Q: A histidine flanked by a nearby aspartate and glutamine marks the site on this target, an Smr domain-containing protein from Fusobacterium.

The target sequence is: MYNEIDLHQMNFDDALRVFITKYNALYKKGERKEIKVIHGYGSKFLDGEAVIRTKIRQFFSKNKDCVRMRIDLNPGVTYVMPLKNLPQPKKKKIGF

The starting binder, a nanobody, is: QVQLVESGGALVQPGGSLRLSCAASGFIFSRSSMRWYRQAPGKEREWVATIQDIGGPAAYEDSVKGRFTISRDDARNTVYLQMNSLKPEDTAVYYCAKRDSGSGGYRPKLSWGQGTQVTVSS

Modelled complex:
């Protein structure tokens, strides 16, 4: 029904993994509607909400081949148009 | 109309385990992310864990990673919190929560259960 991904109140590493996994699952199913990314809005830099918004928007900006970001008046939400699959983040090996 | 009912809270000794359950109704459970929060006496309610509605890893607050596991059973409309290696600082009322449909996402409005008491005491 809604193409939503709720990242609210996660640490960013988990939020990014959750986002990519759900995004790619939606894309693989043929979903091409804009996705509402719920990351929240907070004044505290250590609460995670301000960190998620800043870092997820930076991620979208670095991946313009895959997502087209749209920012609206709601500061707790970012919209993305899915253009293609995102690379899955890999588990890090020690030493890399 | 959303109903969330937590159960399984108990008094346990440090190092012990508990499994909390949250029975859900009044919404499409299989399409909803589900969350656990906790509130210790005199403290604000804090996020503990989230599980998504489709294939993605669960997310956890740092102090519970490796000890707590959130899971869900869509056939039973139930979310679980398996809590292992319990510590006195885990003492709290534990709440199941769901983001309300149509909530704008700016400051999402949550529906809450009534909570279940977990006490970890020697």
């Amino acid at each position: 029904m809604y193409n939503e991904i709720d990242l609210h109140q996660m640490n960013f590493d988990d939020a990014l993994r959750v986002f990519i996994t759900k995004y790619n699952a939606l894309y693989k199913k043929g979903e091409r509607k804009e996705i509402k990314v719920i990351h929240g809005y907070g004044s505290k830099f250590l609460d995670g909400e301000a960190v998620i918004r800043t870092k997820i928007r930076q991620f979208f900006s670095k991946n313009k081949d895959c997502v087209r970001m749209r920012i609206d008046l709601n500061p707790g939400v970012t919209y993305v148009m899915p253009l293609k699959n995102l690379p899955q983040p890999k588990k890090k090996k020690i030493g890399f | 109309q959303v109903q969330l009912v937590e159960s399984g809270g108990a008094l346990v000794q440090p190092g012990g385990s508990l499994r909390l359950s949250c029975a859900a109704s009044g919404f499409i459970f299989s399409r909803s992310s589900m969350r656990w929060y906790r509130q210790a006496p005199g403290k604000e309610r804090e996020w503990v864990a989230t599980i998504q509605d489709i294939g993605g890893p669960a997310a956890y607050e740092d102090s519970v990673k490796g000890r707590f596991t959130i899971s869900r059973d869509d056939a039973r409309n139930t979310v679980y919190l398996q809590m292992n290696s319990l510590k006195p600082e885990d003492t709290a009322v534990y709440y199941c929560a769901k983001r309300d449909s149509g909530s704008g996402g700016y400051r999402p409005k949550l529906s809450w259960g009534q909570g279940t008491q977990v006490t970890v005491s020697s």

How do they meet?

A: Every structure and binding outcome here is computed, not measured. Numbering runs sequentially along each chain, with no antibody scheme. The histidine is target H8, and binder R35 hydrogen-bonds to it while forming a salt bridge with target D6. Framework residues Y37 and W47 cover target Q9 and M10. CDR2 lies against a target helix, and R99 in CDR3 pairs with the target's acidic E4 and D6.

Q: The first candidate changes P to I at position 57 and R to H at position 99. Is the predicted effect on affinity positive, negative, or null?

A: Positive. In CDR2, P57 rests against R17, V18 and T21 of the target helix, whereas I57 covers V18, T21 and K22. H99 trades the arginine's salt bridges for hydrogen bonds to target D6 and H8. Binder Q52 gains a hydrogen bond to target K22, and R35 loses one to H8. A branched hydrocarbon may suit the helix, but neither mutation can take sole credit. Both carry forward, and this becomes the parent.

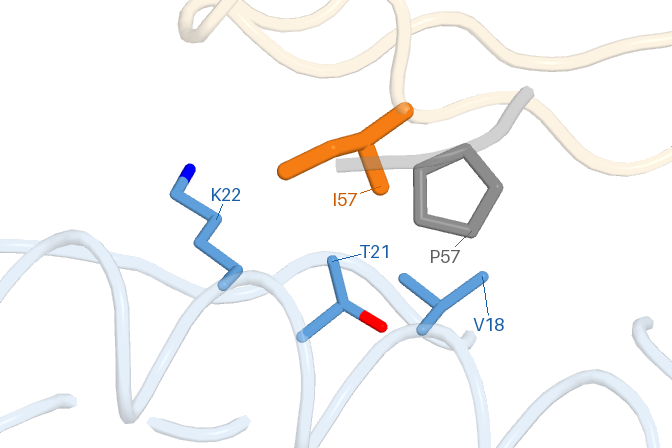
P to I at position 57, with the old side chain gray, the new one orange, and target V18, T21 and K22 blue. In every panel, a dashed line is a polar contact in that particular model; some don't hold up in repeat predictions, and the text doesn't count them.

Q: With H to R at position 99 and S to P at position 101, does the candidate outperform the parent?

A: No, it is predicted to underperform badly. The parent's H99 bonds to target D6 and H8, while S101, also in CDR3, has no lasting contact. No reliable binding pose emerges, so the new contacts are unknown.

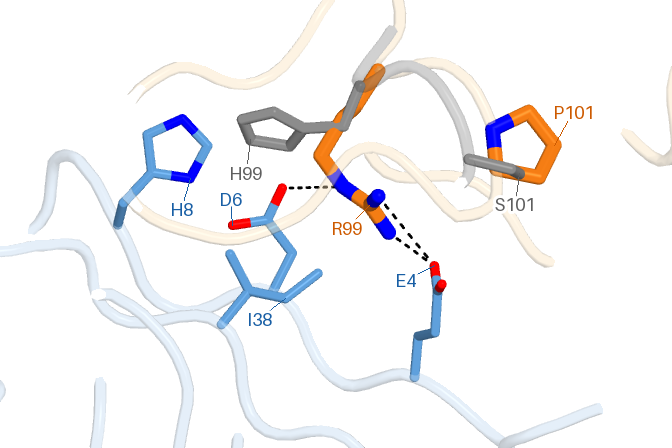
H to R at position 99 and S to P at position 101, with target E4, D6, H8 and I38.

Q: Do I to P at position 57 and S to P at position 101 leave binding intact?

A: No, they severely impair predicted binding. The isoleucine lying across target V18, T21 and K22 is gone, and the binder cannot be placed with confidence. Proline restricts the backbone, so either loop could be affected.

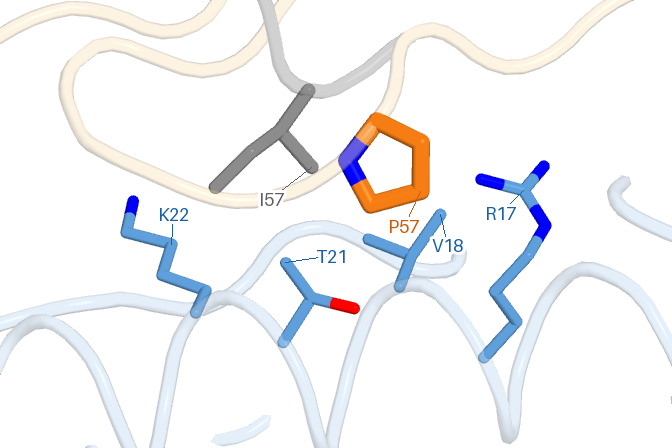
I to P at position 57, beside target R17, V18, T21 and K22.

Q: What is the effect of H to R at position 99 with Y to P at position 106?

A: About null, as modelled. R99 restores the salt bridges to target E4 and D6 in place of the histidine's hydrogen bonds, and CDR3 position 106 switches from target P75 to Y41. Binder R35 loses its bond to the H8 backbone. Gains and losses may cancel, and the parent stays.

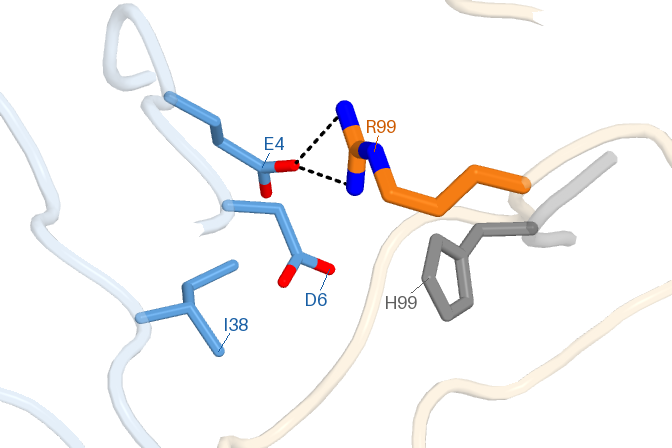
H to R at position 99, with target E4, D6 and I38.

Q: Does R to Y at position 31 with Q to N at position 52 beat the parent?

A: No, predicted binding is far weaker. R31 in CDR1 touches target M1, while Q52 in CDR2 hydrogen-bonds to both the D6 backbone and K22. Asparagine keeps the amide but is one carbon shorter, perhaps too short to span them. There is no trustworthy pose to confirm that.

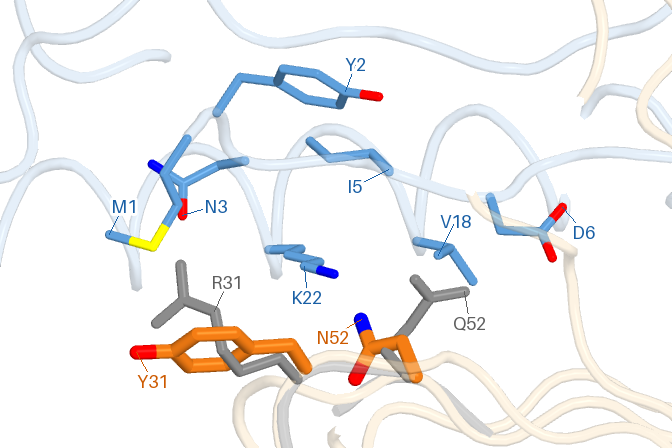
Q to N at position 52 and R to Y at position 31, with target M1, D6, V18 and K22.

Q: Does binding survive Q to L at position 52 and P to T at position 108?

A: No, it is predicted to suffer greatly, with no clear pose. Leucine cannot make the glutamine's hydrogen bonds. P108 sits against target I38 in the parent, and threonine may loosen that end of CDR3.

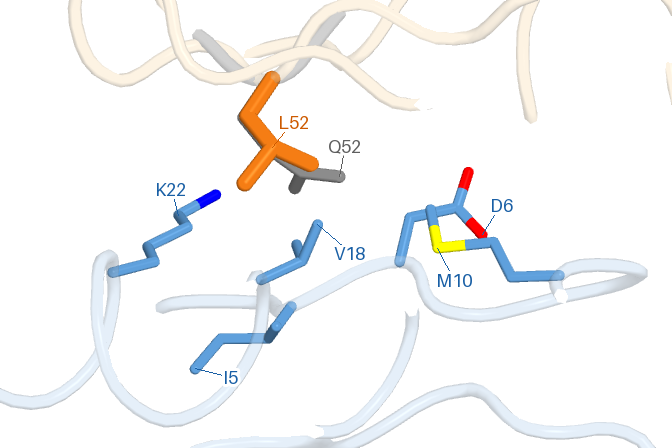
Q to L at position 52, among target D6, M10, V18 and K22.

Q: Which way does affinity move with Q to D at position 52 and P to L at position 108?

A: Sharply down in the prediction, and the placement is uncertain. Aspartate might attract target K22, but it is shorter than glutamine and lacks its hydrogen-bond donor. Leucine also replaces the rigid ring next to target I38, so either could be responsible.

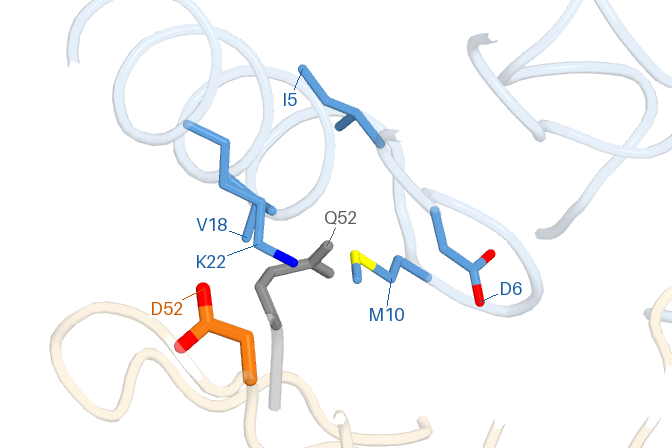
Q to D at position 52, with target I5, D6, V18 and K22.

Q: Does a candidate with I to F at position 57 and G to S at position 104 outperform the parent?

A: No, it is computed to fall far behind, without a settled pose. Phenylalanine may be too bulky for the isoleucine's place on the helix. G104 in CDR3 bonds to target N74 through its backbone, possibly in a conformation that favors glycine.

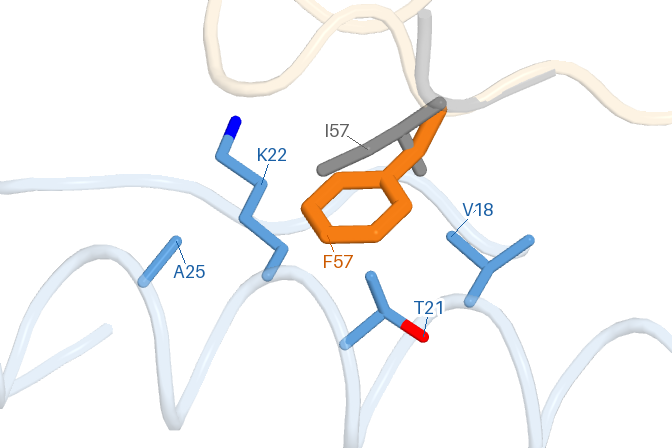
I to F at position 57, facing target V18, T21, K22 and A25.

Q: Is binding preserved with S to E at position 33 and G to S at position 104?

A: No, the predicted loss is large, and no dependable complex emerges. S33 in CDR1 only grazes target D6 and K22, and glutamate could bring a repelling charge close to D6. The glycine that bonds to target N74 is replaced too, leaving the cause open.

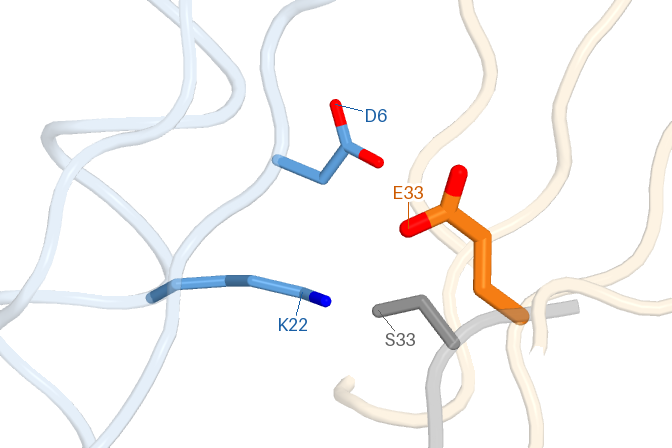
S to E at position 33, near target D6 and K22.

Q: Is the effect of R to L at position 35 and Q to I at position 52 positive, negative, or null?

A: Strongly negative, by prediction. R35 in CDR1 ties together target D6, H8 and Q9, and Q52 links D6 with K22. Hydrocarbon side chains can supply none of those polar bonds, which plausibly explains why no convincing pose remains.

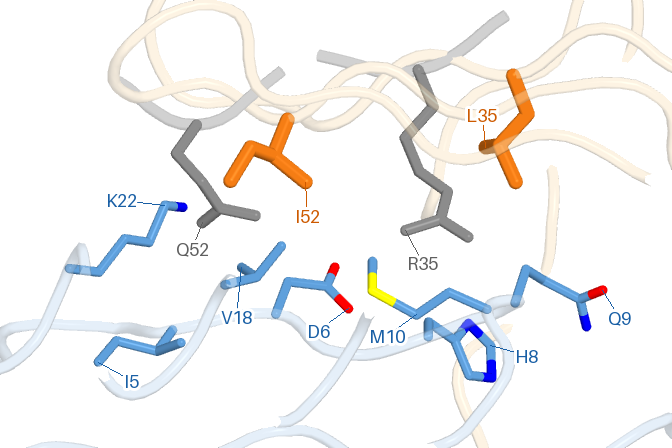
Q to I at position 52 and R to L at position 35, with target D6, H8, Q9 and K22.

Q: Does A to D at position 59 with R to T at position 107 improve on the parent?

A: No, expected binding is much worse, with the pose unresolved. A59 in CDR2 nestles against target M10, and aspartate would put a charge by that nonpolar side chain and the acidic D14. R107 in CDR3 merely brushes target Y41, though its loss may also matter.

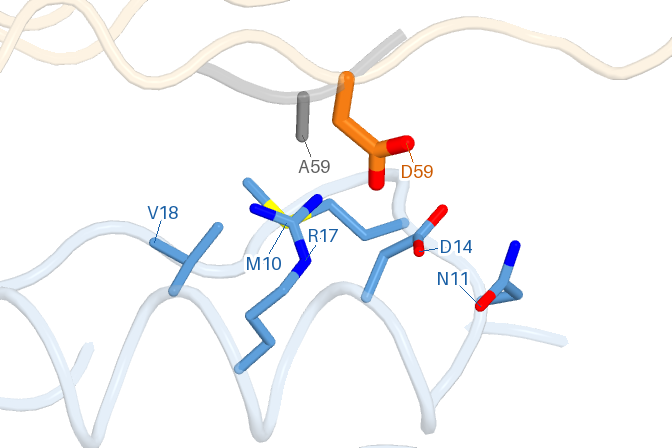
A to D at position 59, with target M10, N11 and D14.

Q: Do S to A at position 33 and H to R at position 99 leave binding intact?

A: No, modelled binding drops steeply. A33 loses the serine's faint touch on target D6 and K22. R99 gives up the bond to target H8 but pairs with E4 and D6, while binder R35 swaps a hydrogen bond from Q9 to H8. These contacts do not explain so large a drop.

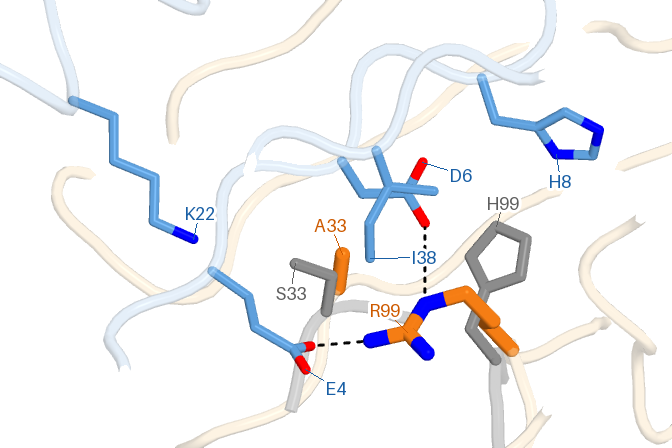
H to R at position 99 and S to A at position 33, with target E4, D6, H8 and K22.

Q: And the effect of S to A at position 33 with H to T at position 99?

A: Essentially null in the prediction, so the parent stays. A33 again has no steady contact, and T99 keeps a hydrogen bond to target D6 but none to H8, where binder R35 gains one. Only position 99 differs from the previous candidate, so alongside A33, threonine suits it better than arginine.

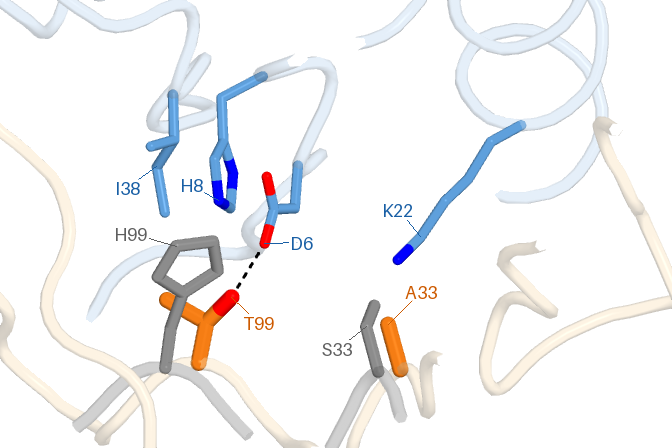
H to T at position 99 and S to A at position 33, with target D6, H8, K22 and I38.

Q: Does R to N at position 31 with Q to N at position 52 outperform the parent?

A: No, it is predicted to do far worse, and has no reliable pose. The contact with target M1 and the link between D6 and K22 are again at stake. Every candidate replacing Q52 fares badly, which suggests the glutamine matters, although each carries a second mutation.

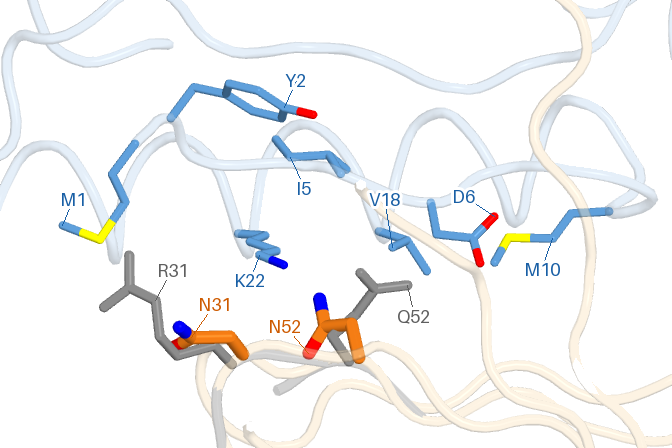
Q to N at position 52 and R to N at position 31, with target M1, D6, V18 and K22.

Q: Does binding hold with S to K at position 33 and G to H at position 104?

A: No, computed binding is badly impaired, and the geometry is uncertain. Lysine may crowd the serine's small space or repel target K22. Histidine may distort the stretch of backbone that reaches target N74.

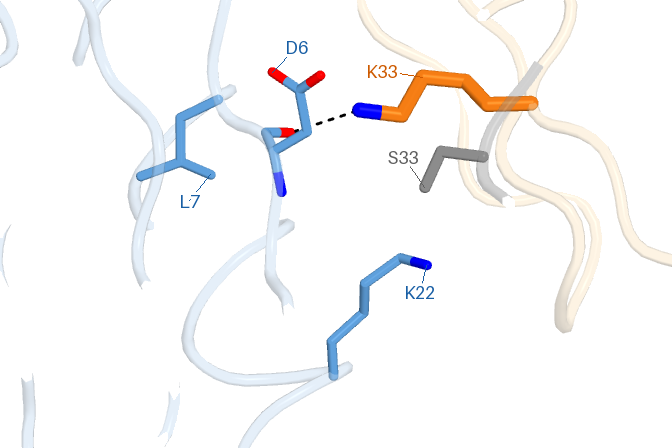
S to K at position 33, with target D6, L7 and K22.

Q: How do T to H at position 50 and Y to L at position 106 affect affinity?

A: The predicted effect is strongly negative. T50 in CDR2 sits against target M10, where a ring may not fit, and leucine replaces the aromatic side chain resting on target P75. Without a credible pose, neither explanation can be checked.

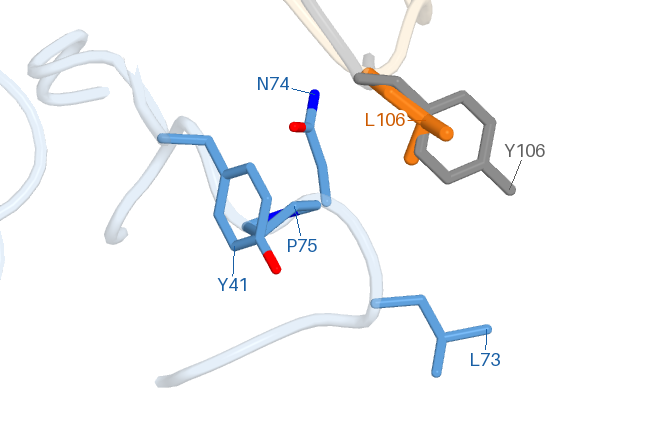
Y to L at position 106, with target Y41, L73, N74 and P75.

Q: Does S to P at position 101 with Y to P at position 106 outperform the parent?

A: Yes, by a wide predicted margin, and both carry forward. P101 lightly touches target E4, where serine had no steady contact, and position 106 leaves target P75 for Y41. The pose shifts: binder G102 gains a backbone hydrogen bond to E4, D62 bonds to N11, and H99 presses against D6, while Q52 loses its bond to the D6 backbone. The prolines may stiffen CDR3 in a favorable shape. Each also appears in candidates that bring no gain, so the benefit may need both.

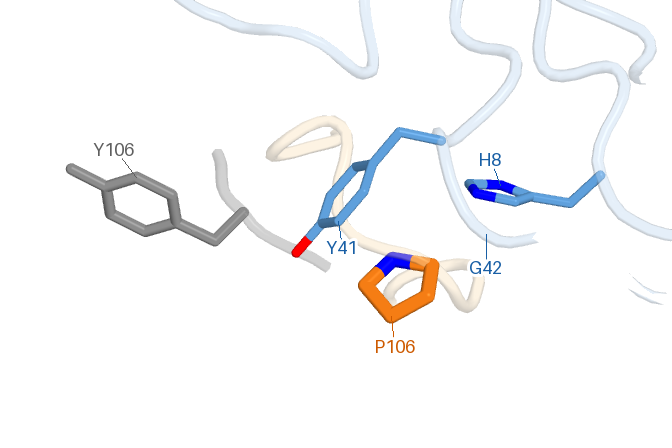
Y to P at position 106, with target H8, Y41 and G42.

Q: Which design ranks highest overall?

A: That one, with I57, H99, P101 and P106. It is predicted to bind far better than the start, through a confidently modelled interface.

Its sequence is: QVQLVESGGALVQPGGSLRLSCAASGFIFSRSSMRWYRQAPGKEREWVATIQDIGGIAAYEDSVKGRFTISRDDARNTVYLQMNSLKPEDTAVYYCAKHDPGSGGPRPKLSWGQGTQVTVSS

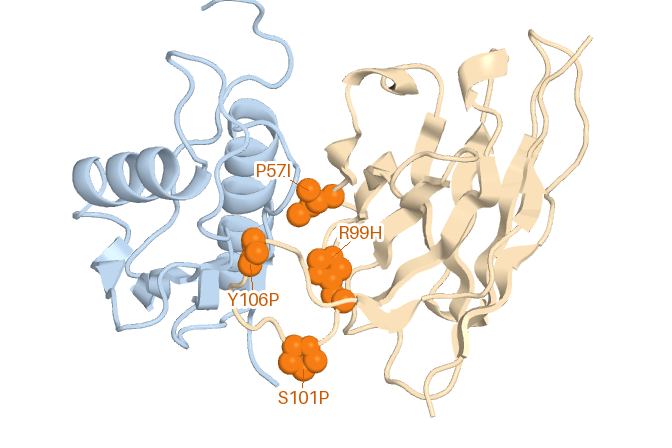
The whole final complex, with the target pale blue, the binder pale orange, and side chains that differ from the start as orange spheres.

Q: What does this target want from a binder?

A: The predictions favor a polar center, with binder R35 engaging target D6, H8 and Q9, and histidine at position 99 beside D6. Threonine seems tolerated there, while arginine brings no gain despite its salt bridges. Aromatic Y37 and W47 and compact T50 and A59 cover target Q9 and M10. The helix suits branched hydrophobic residues at binder positions 54 and 57, with Q52 and D53 holding target K22 and K65 pairing with target D14. In CDR3, the predictions favor prolines at 101 and 106 together, flanking small residues whose backbone bonds to target E4, H8, K36 and N74.

They disfavor replacing binder R35, Q52, G104 or P108, adding charge at 33 or 59, and placing aromatic rings at 50 or 57. Those cautions all come from paired mutations, so each remains an inference.